Nanobody edits against a DUF1292 domain-containing protein

The site on this DUF1292 domain-containing protein from Eggerthia catenaformis mixes hydrophobic side chains with many aspartates and glutamates, spread over helix, strand and loop. A binder has to fit this uneven surface while offsetting the cost of drawing charged groups out of water. All structures and binding outcomes here come from computation, not experiment.

Target sequence: MPKQIQTMTFDNKTYEIIGIFEYEEKEYIALLTNDKKEDVYLFEYYQENNHYELFDIPDDIFDDVAEEFEFIVENQLFD

Starting nanobody (VHH) sequence: DVQLQASGGGSVQAGGSLRLSCVASQNIFKGKIVGWYRQVPGSQRERVALIASGRIRYAGSVEGRFTISRDNAKNSIYLQMNNLKPEDSAVYYCRAVSEEAYWGQGTQVTVSS

Structure prediction before any mutation:
Amino acid sequence: MPKQIQTMTFDNKTYEIIGIFEYEEKEYIALLTNDKKEDVYLFEYYQENNHYELFDIPDDIFDDVAEEFEFIVENQLFD
Amino acid sequence: DVQLQASGGGSVQAGGSLRLSCVASQNIFKGKIVGWYRQVPGSQRERVALIASGRIRYAGSVEGRFTISRDNAKNSIYLQMNNLKPEDSAVYYCRAVSEEAYWGQGTQVTVSS
């Protein structure tokens, strides 16, 4: 069977979920757009009561969160 | 297999400019987190420039002097380096990260006084 790709919808766009990870007791999500840009986006990720919210990562910690994501991908630490 | 090839290094006097290029064997830069890193022998590899999540980020030591760009039609990213200083001497590496991570082979930059 083909591998299932987990997706989510945000701002009326569908994204592929690369993964969800934790950094300093907060969760973050990496999304891959399937539109013409096909960019990777990183957001703070919150889930409550079968709902999720995404927030922009503050500029002062963005580089650290991106570095953690890159480390996880390079070392194949997503399930 | 995907290959990243960095080029454009060389020797230049302080105050000079160089433009580094990184070409992918496949169209892999579109939609990736991409960056340039540098390393001097005996030190850790340090990030110099990054394009991620619609943001462009620079190390403080190069801000205002270096510019990262991406040309998806040419499967390339670039690093324009202006007003070079001897402390910019290093091996420079390009990188792309999404579901997988790729490193380029390094290109040497040497800046003399």

Residues are numbered sequentially along each chain, without an antibody numbering scheme. Each step edits the best binder so far, called the baseline, and is compared with it. The first baseline is the starting nanobody, which cannot be placed reliably on the target.

Step 1. The edit R57H replaces a CDR2 arginine, whose contacts are undefined, with a shorter, mostly neutral histidine. Predicted binding is unchanged. The pose remains uncertain, and the edit is not kept.

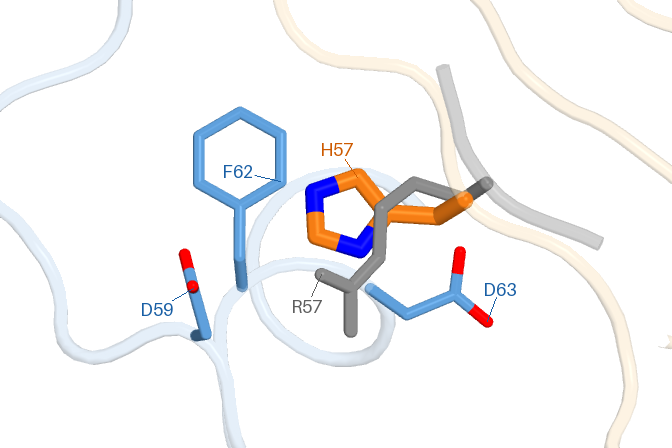
R57H is shown with target D59, F62 and D63, with the old side chain in gray, the new one in orange and target residues in blue. Only one of the repeated predictions is pictured each time, with dashes for its possible hydrogen bonds; the text counts only contacts that most of the models share.

Step 2. R55H makes the same exchange at another CDR2 arginine with no assignable partner. Computed binding goes down, so R55 stays. Losing positive charge may matter against an acidic target, but there is no dependable pose to confirm this.

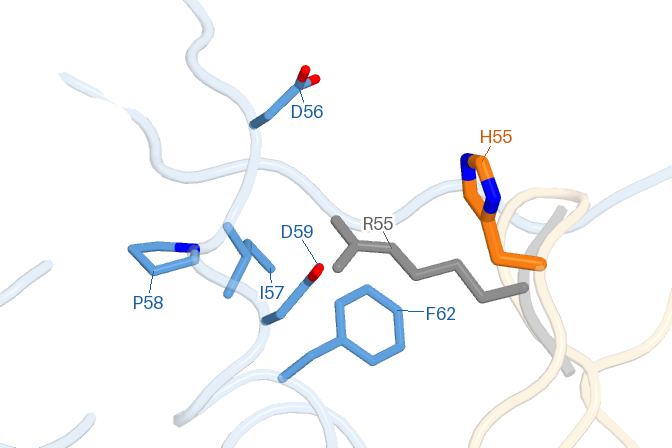
R55H is shown with target D56, I57, P58, D59 and F62.

Step 3. G31S, R57Y and S98Y alter one position in each CDR, none with established contacts. The variant ranks worse and is dropped. Its placement is also uncertain, and the loss cannot be traced to any one edit.

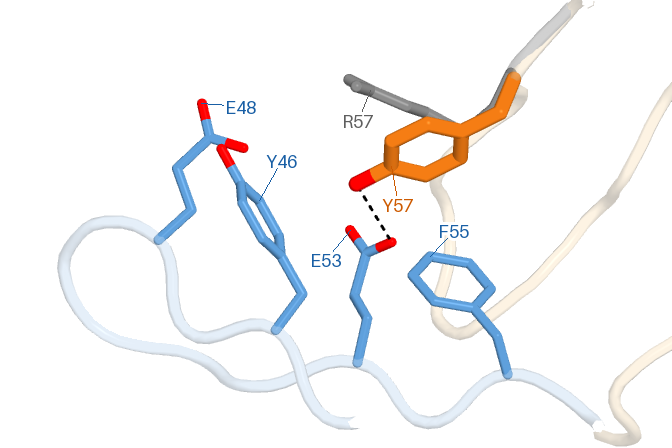
R57Y is shown with target Y46, E48, E53 and F55, with the old binder overlaid on the new pose.

Step 4. S98V puts a branched hydrophobic side chain in place of a CDR3 serine whose neighbors are still undefined. Predicted binding is reduced, and S98 is retained. No trustworthy pose emerges to explain why.

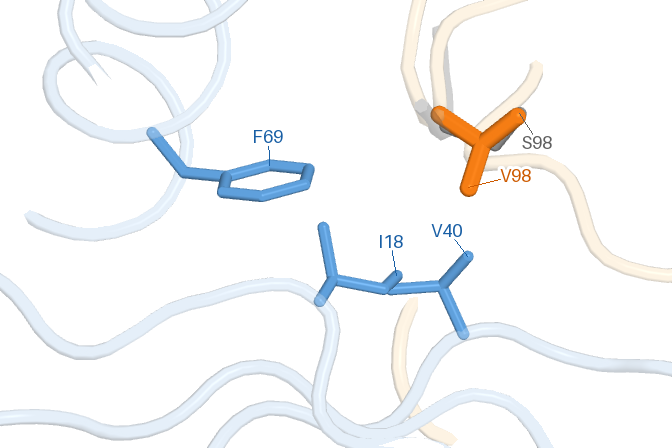
S98V is shown with target I18, V40 and F69.

Step 5. K30I exchanges a CDR1 lysine, again without known partners, for isoleucine. The design ranks about the same and still has no settled position on the target. The starting sequence remains the baseline.

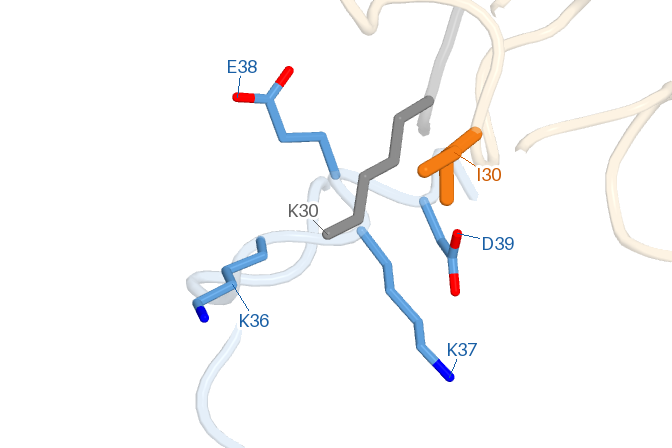
K30I is shown with target K36, K37, E38 and D39.

Step 6. K32H replaces the other CDR1 lysine, whose contacts are equally undefined. Predicted binding is greatly improved, and this becomes the baseline. The binder now takes a definite pose, although H32 only grazes target D39 and V40. Such light contact does not explain the gain; histidine may simply fit where a long, charged lysine cannot.

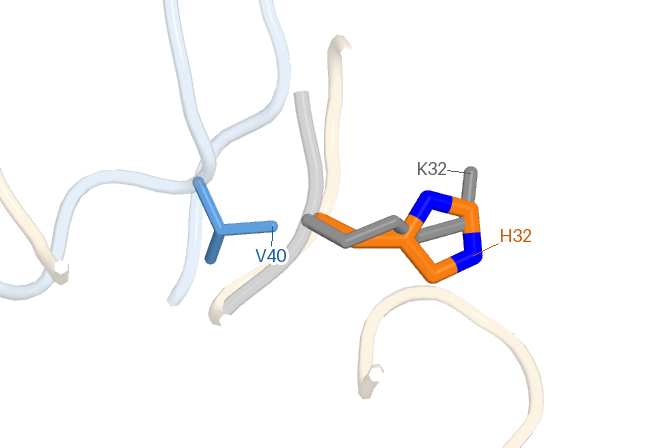
K32H is shown with target V40.

Step 7. A101S adds a hydroxyl to a CDR3 alanine that rests against target E74. Computed binding holds level, and the edit is not adopted. S101 gains a hydrogen bond to E74, but binder I33 loses contact with target L42, and binder V97 with target F69. These changes may cancel.

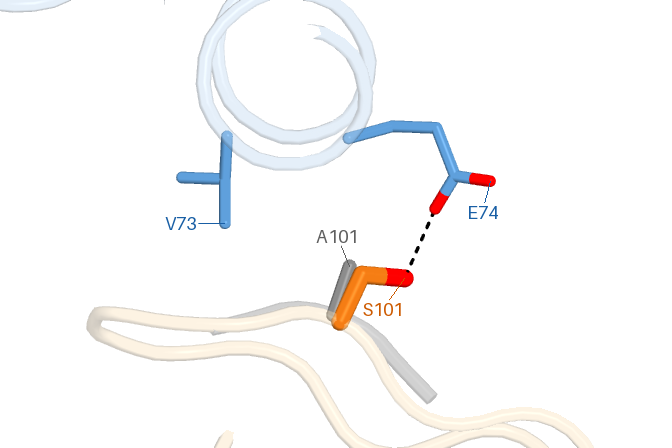
A101S is shown with target V73 and E74.

Step 8. K30T shortens a CDR1 side chain that lies against target K36. Predicted binding is unchanged, and the baseline stands. T30 hydrogen-bonds to the backbone of target K36 and touches target K37, while binder G31 loses its main-chain hydrogen bond with target E38, which suggests an even trade.

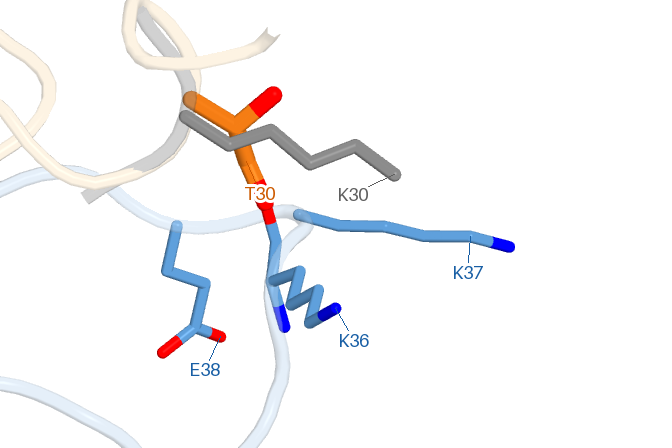
K30T is shown with target K36, K37 and E38.

Step 9. E99R reverses the charge of a CDR3 glutamate that touches target I18 and sits near the like-charged target E16. The edit is predicted to boost binding and is carried forward. R99 keeps the I18 contact, forms a salt bridge with E16 and hydrogen-bonds to the backbone of target I17. Turning repulsion into attraction at this strand is the likely reason.

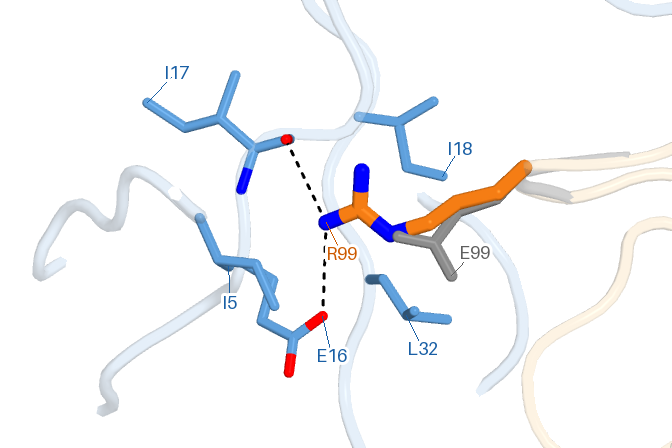
E99R is shown with target I5, E16, I17, I18 and L32.

Step 10. R57L removes a CDR2 arginine that forms salt bridges with target D59 and D63, hydrogen-bonds to the D59 backbone and leans on target F62. Computed binding goes down, and R57 stays. Leucine keeps only the F62 contact, and a new bridge from binder R47 to target D63 apparently fails to compensate. The polar contacts seem to matter in this pose; the neutral result for R57H comes from a design with no defined pose.

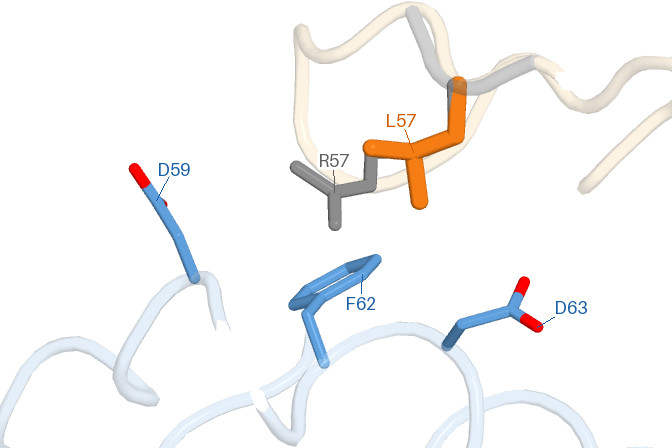
R57L is shown with target D59, F62 and D63.

Step 11. S98N enlarges a CDR3 serine that lightly brushes target I18, L32, V40, F69 and V73. The variant ranks worse and is discarded. Asparagine makes the same faint contacts, so they offer no explanation. Since valine also ranks below serine, space here may be limited.

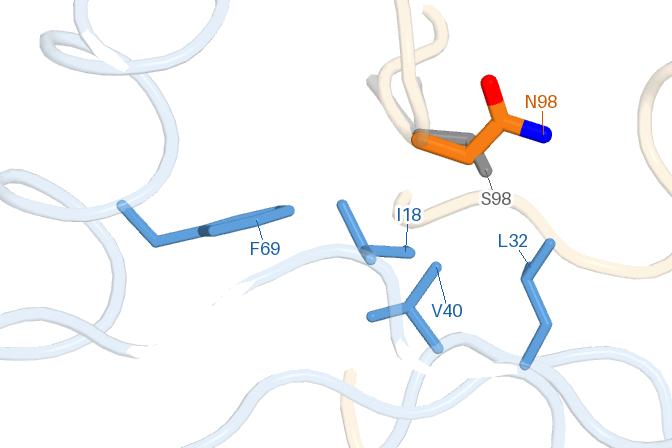
S98N is shown with target I18, L32, V40 and F69.

Step 12. E100D shortens a CDR3 glutamate that only just reaches target V73. Predicted binding is unchanged, so E100 remains. Aspartate is equally peripheral, which probably accounts for the tolerance. Elsewhere, binder R47 gains a salt bridge with target D63, and binder I33 parts from target L42.

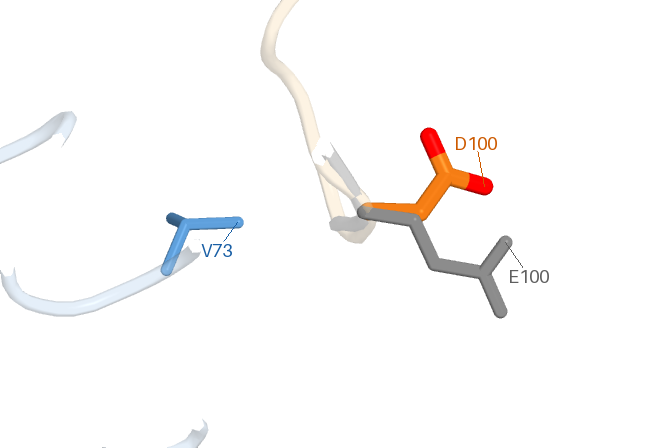
E100D is shown with target V73.

Step 13. K30S, L50R and A101S are made together. Beforehand, K30 hydrogen-bonds to the backbone of target N34 and touches target D35 and K36, L50 in CDR2 skims target F62, A66 and E70, and A101 meets target E74. Predicted binding is improved, and all three edits enter the baseline. S30 hydrogen-bonds to the backbone of target K36 and pairs its main chain with target E38 and D39. R50 forms salt bridges with target D63 and E70, and S101 hydrogen-bonds to E74. Binder R47 switches from target E70 to D63, binder G54 gains a hydrogen bond to target D39, and binder R57 loses its bridge to target D59. Arginine facing the acidic helix is a plausible contributor, given that A101S alone has no clear effect in step 7, but no variant isolates it.

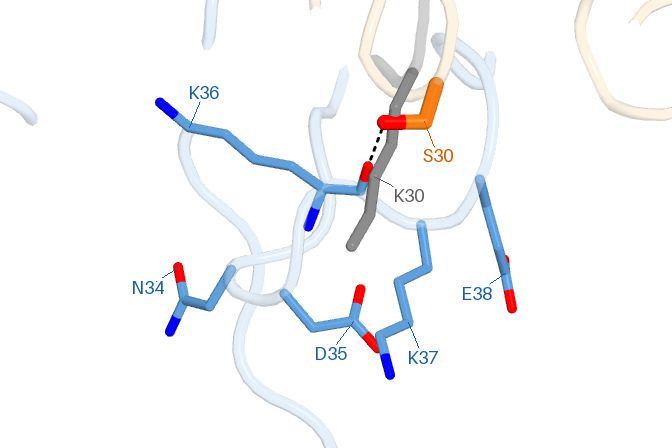
K30S is shown with target N34, D35, K36, K37 and E38.

Step 14. I33V, I51R and S98N span the three CDRs. I33 sits against target V40 and F69, I51 scarcely reaches target D39, and S98 borders the target's hydrophobic patch. Computed binding goes down, and none is kept. V33 and N98 keep the same partners, while R51 forms a salt bridge with D39 and binder S53 loses its backbone hydrogen bond to that residue. S98N, already unfavorable alone, may account for the decline despite the new bridge.

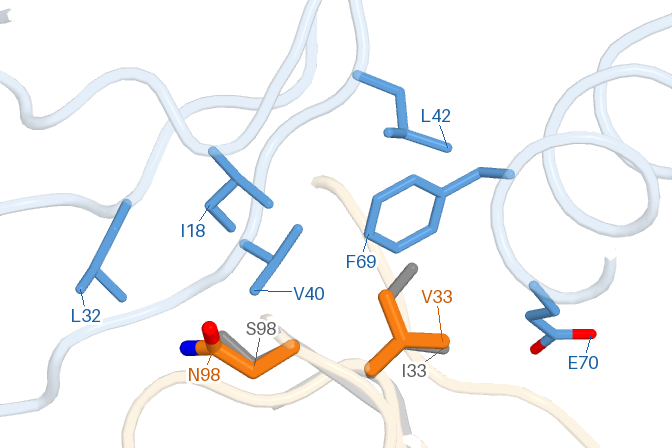
I33V and S98N are shown with target I18, L32, V40, L42, F69 and E70.

Step 15. G31L, R99G and S101T are combined. G31 in CDR1 lies just within reach of target L32, K36, E38 and V40, R99 engages target E16, I17 and I18, and S101 bonds to target E74. Predicted binding is sharply reduced, and the baseline is retained. The binder can no longer be placed reliably. Crowding at position 31 and loss of the arginine are both plausible causes, but the edits cannot be separated.

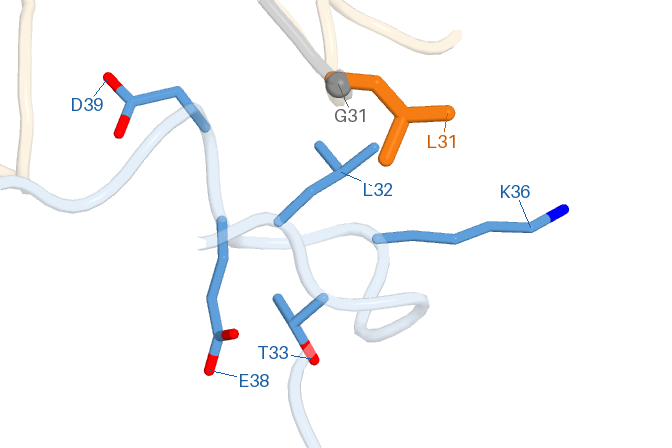
G31L is shown with target L32, T33, K36, E38 and D39.

Step 16. S30I, R50L and S101A replace side chains that bond, respectively, to the target's K36 backbone, to its D63 and E70, and to its E74. The set is predicted to diminish binding and is not kept. All of those side-chain bonds disappear, although I30 still contacts the target loop. Binder R47 returns from target D63 to E70, and binder R57 regains its bridge to target D59. The polar side chains therefore appear useful as a group.

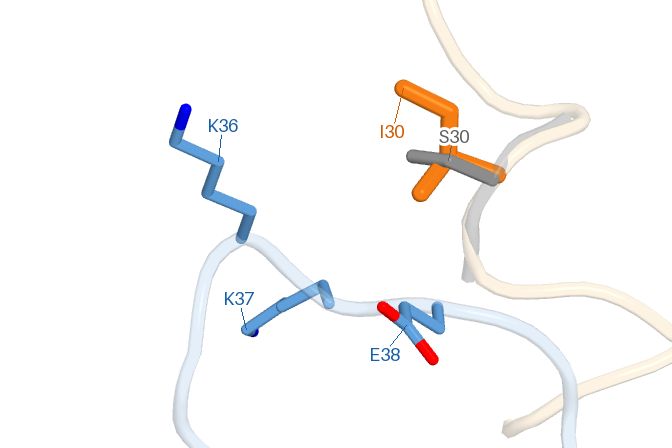
S30I is shown with target K36, K37 and E38.

Step 17. I33F, I51L and S101A change residues that, in turn, contact target V40 and F69, graze target D39 and hydrogen-bond to target E74. The design ranks far worse and is set aside. F33 additionally reaches target L42, A66 and E70, L51 has no consistent partner, and A101 loses the hydrogen bond. Binder R47 gains a bridge to target E67, but binder S53 and G54 lose their bonds to target D39, as does binder R99 to target I17. The larger ring may wedge the surfaces apart, though it is not tested alone.

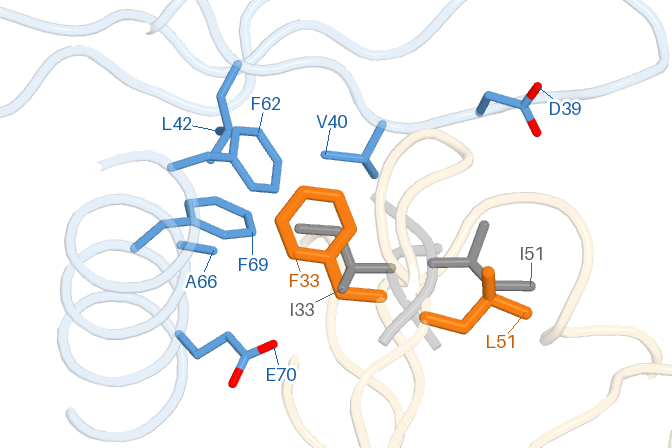
I33F and I51L are shown with target D39, V40, L42, F62, A66, F69 and E70.

Step 18. V97Y introduces an aromatic ring where a CDR3 valine nestles against target F69, E70 and V73. Computed binding goes down steeply, so V97 stays. Tyrosine keeps these partners, and binder R95 gains contact with E70. However, binder R50 and S101 no longer rest on target A66 and E74, respectively, and binder R57 loses its bond to the target D59 backbone. The extra bulk probably disturbs how the binder sits along the helix.

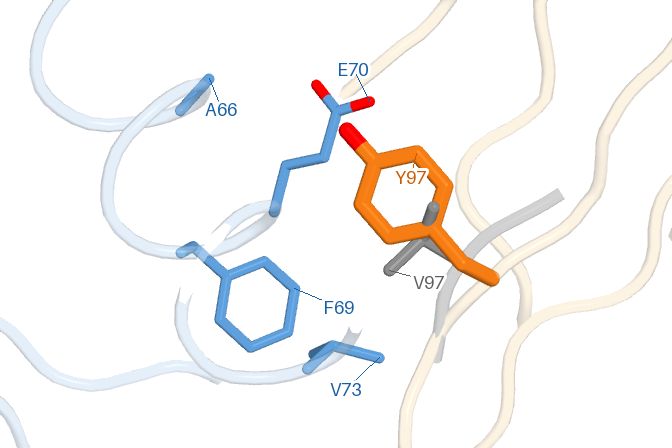
V97Y is shown with target A66, F69, E70 and V73.

Step 19. I33V, S53D and R95Y are applied together. I33 touches target V40 and F69, S53 in CDR2 runs along target D39 to L42, and R95 in CDR3 forms salt bridges with target E70 and E74. Predicted binding is greatly reduced, and the edits are dropped. V33 keeps its partners, but D53 lacks serine's hydrogen bond to the L42 backbone. Y95 hydrogen-bonds to E70 without replacing the bridges, and binder S101 and W103 lose their bonds to E74. Adding an acid and removing a base probably suits this acidic surface poorly, although the share of each edit is unknown.

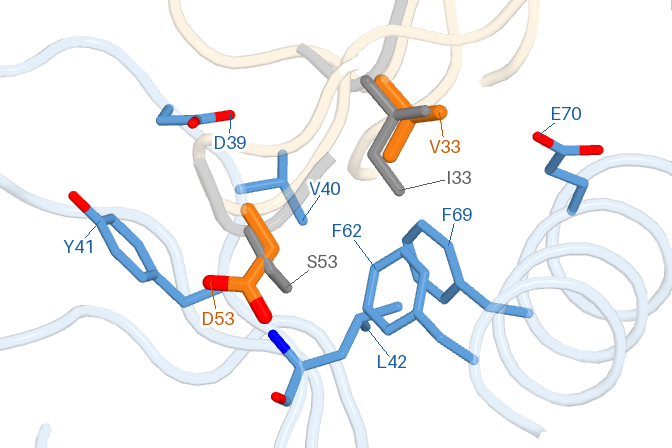
S53D and I33V are shown with target D39, V40, Y41, L42, F62, F69 and E70.

The best design overall is the baseline from step 13, carrying K30S, K32H, L50R, E99R and A101S. It ranks far better than the starting nanobody, and its interface is predicted with confidence.

Final sequence: DVQLQASGGGSVQAGGSLRLSCVASQNIFSGHIVGWYRQVPGSQRERVARIASGRIRYAGSVEGRFTISRDNAKNSIYLQMNNLKPEDSAVYYCRAVSRESYWGQGTQVTVSS

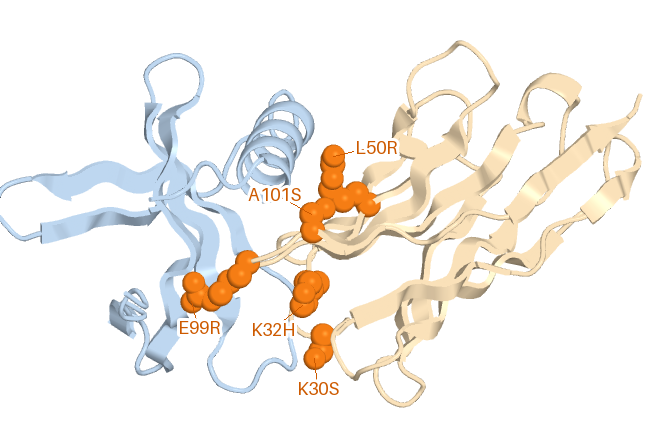
The final complex is shown with the target in pale blue, the binder in pale orange and the side chains that differ from the start as orange spheres.

The predictions favor a binder that meets the target's carboxylates with well-placed arginines. Binder R47, R50, R55, R57 and R95 together cover target D59, D63, E70 and E74, while binder R99 pairs with target E16. Single edits support R57 and R99 most directly. Binder Y37, S101 and W103 add hydrogen bonds to the helix glutamates. Positive charge is not favored everywhere, however: histidine ranks far above lysine at binder position 32.

Along the target's stretch from K36 to L42, the favored design uses small binder residues, S30, S53 and G54, to make hydrogen bonds involving the main chain. At the hydrophobic patch around target V40, F69 and V73, it uses the aliphatic binder residues I33 and V97 beside a small S98. The predictions argue against tyrosine at binder position 97, larger side chains at 98, an acid at 99 and leucine at 57. Bulk at 31 or 33, an acid at 53 and loss of arginine at 50 or 95 also look unfavorable, although that evidence comes only from combined edits.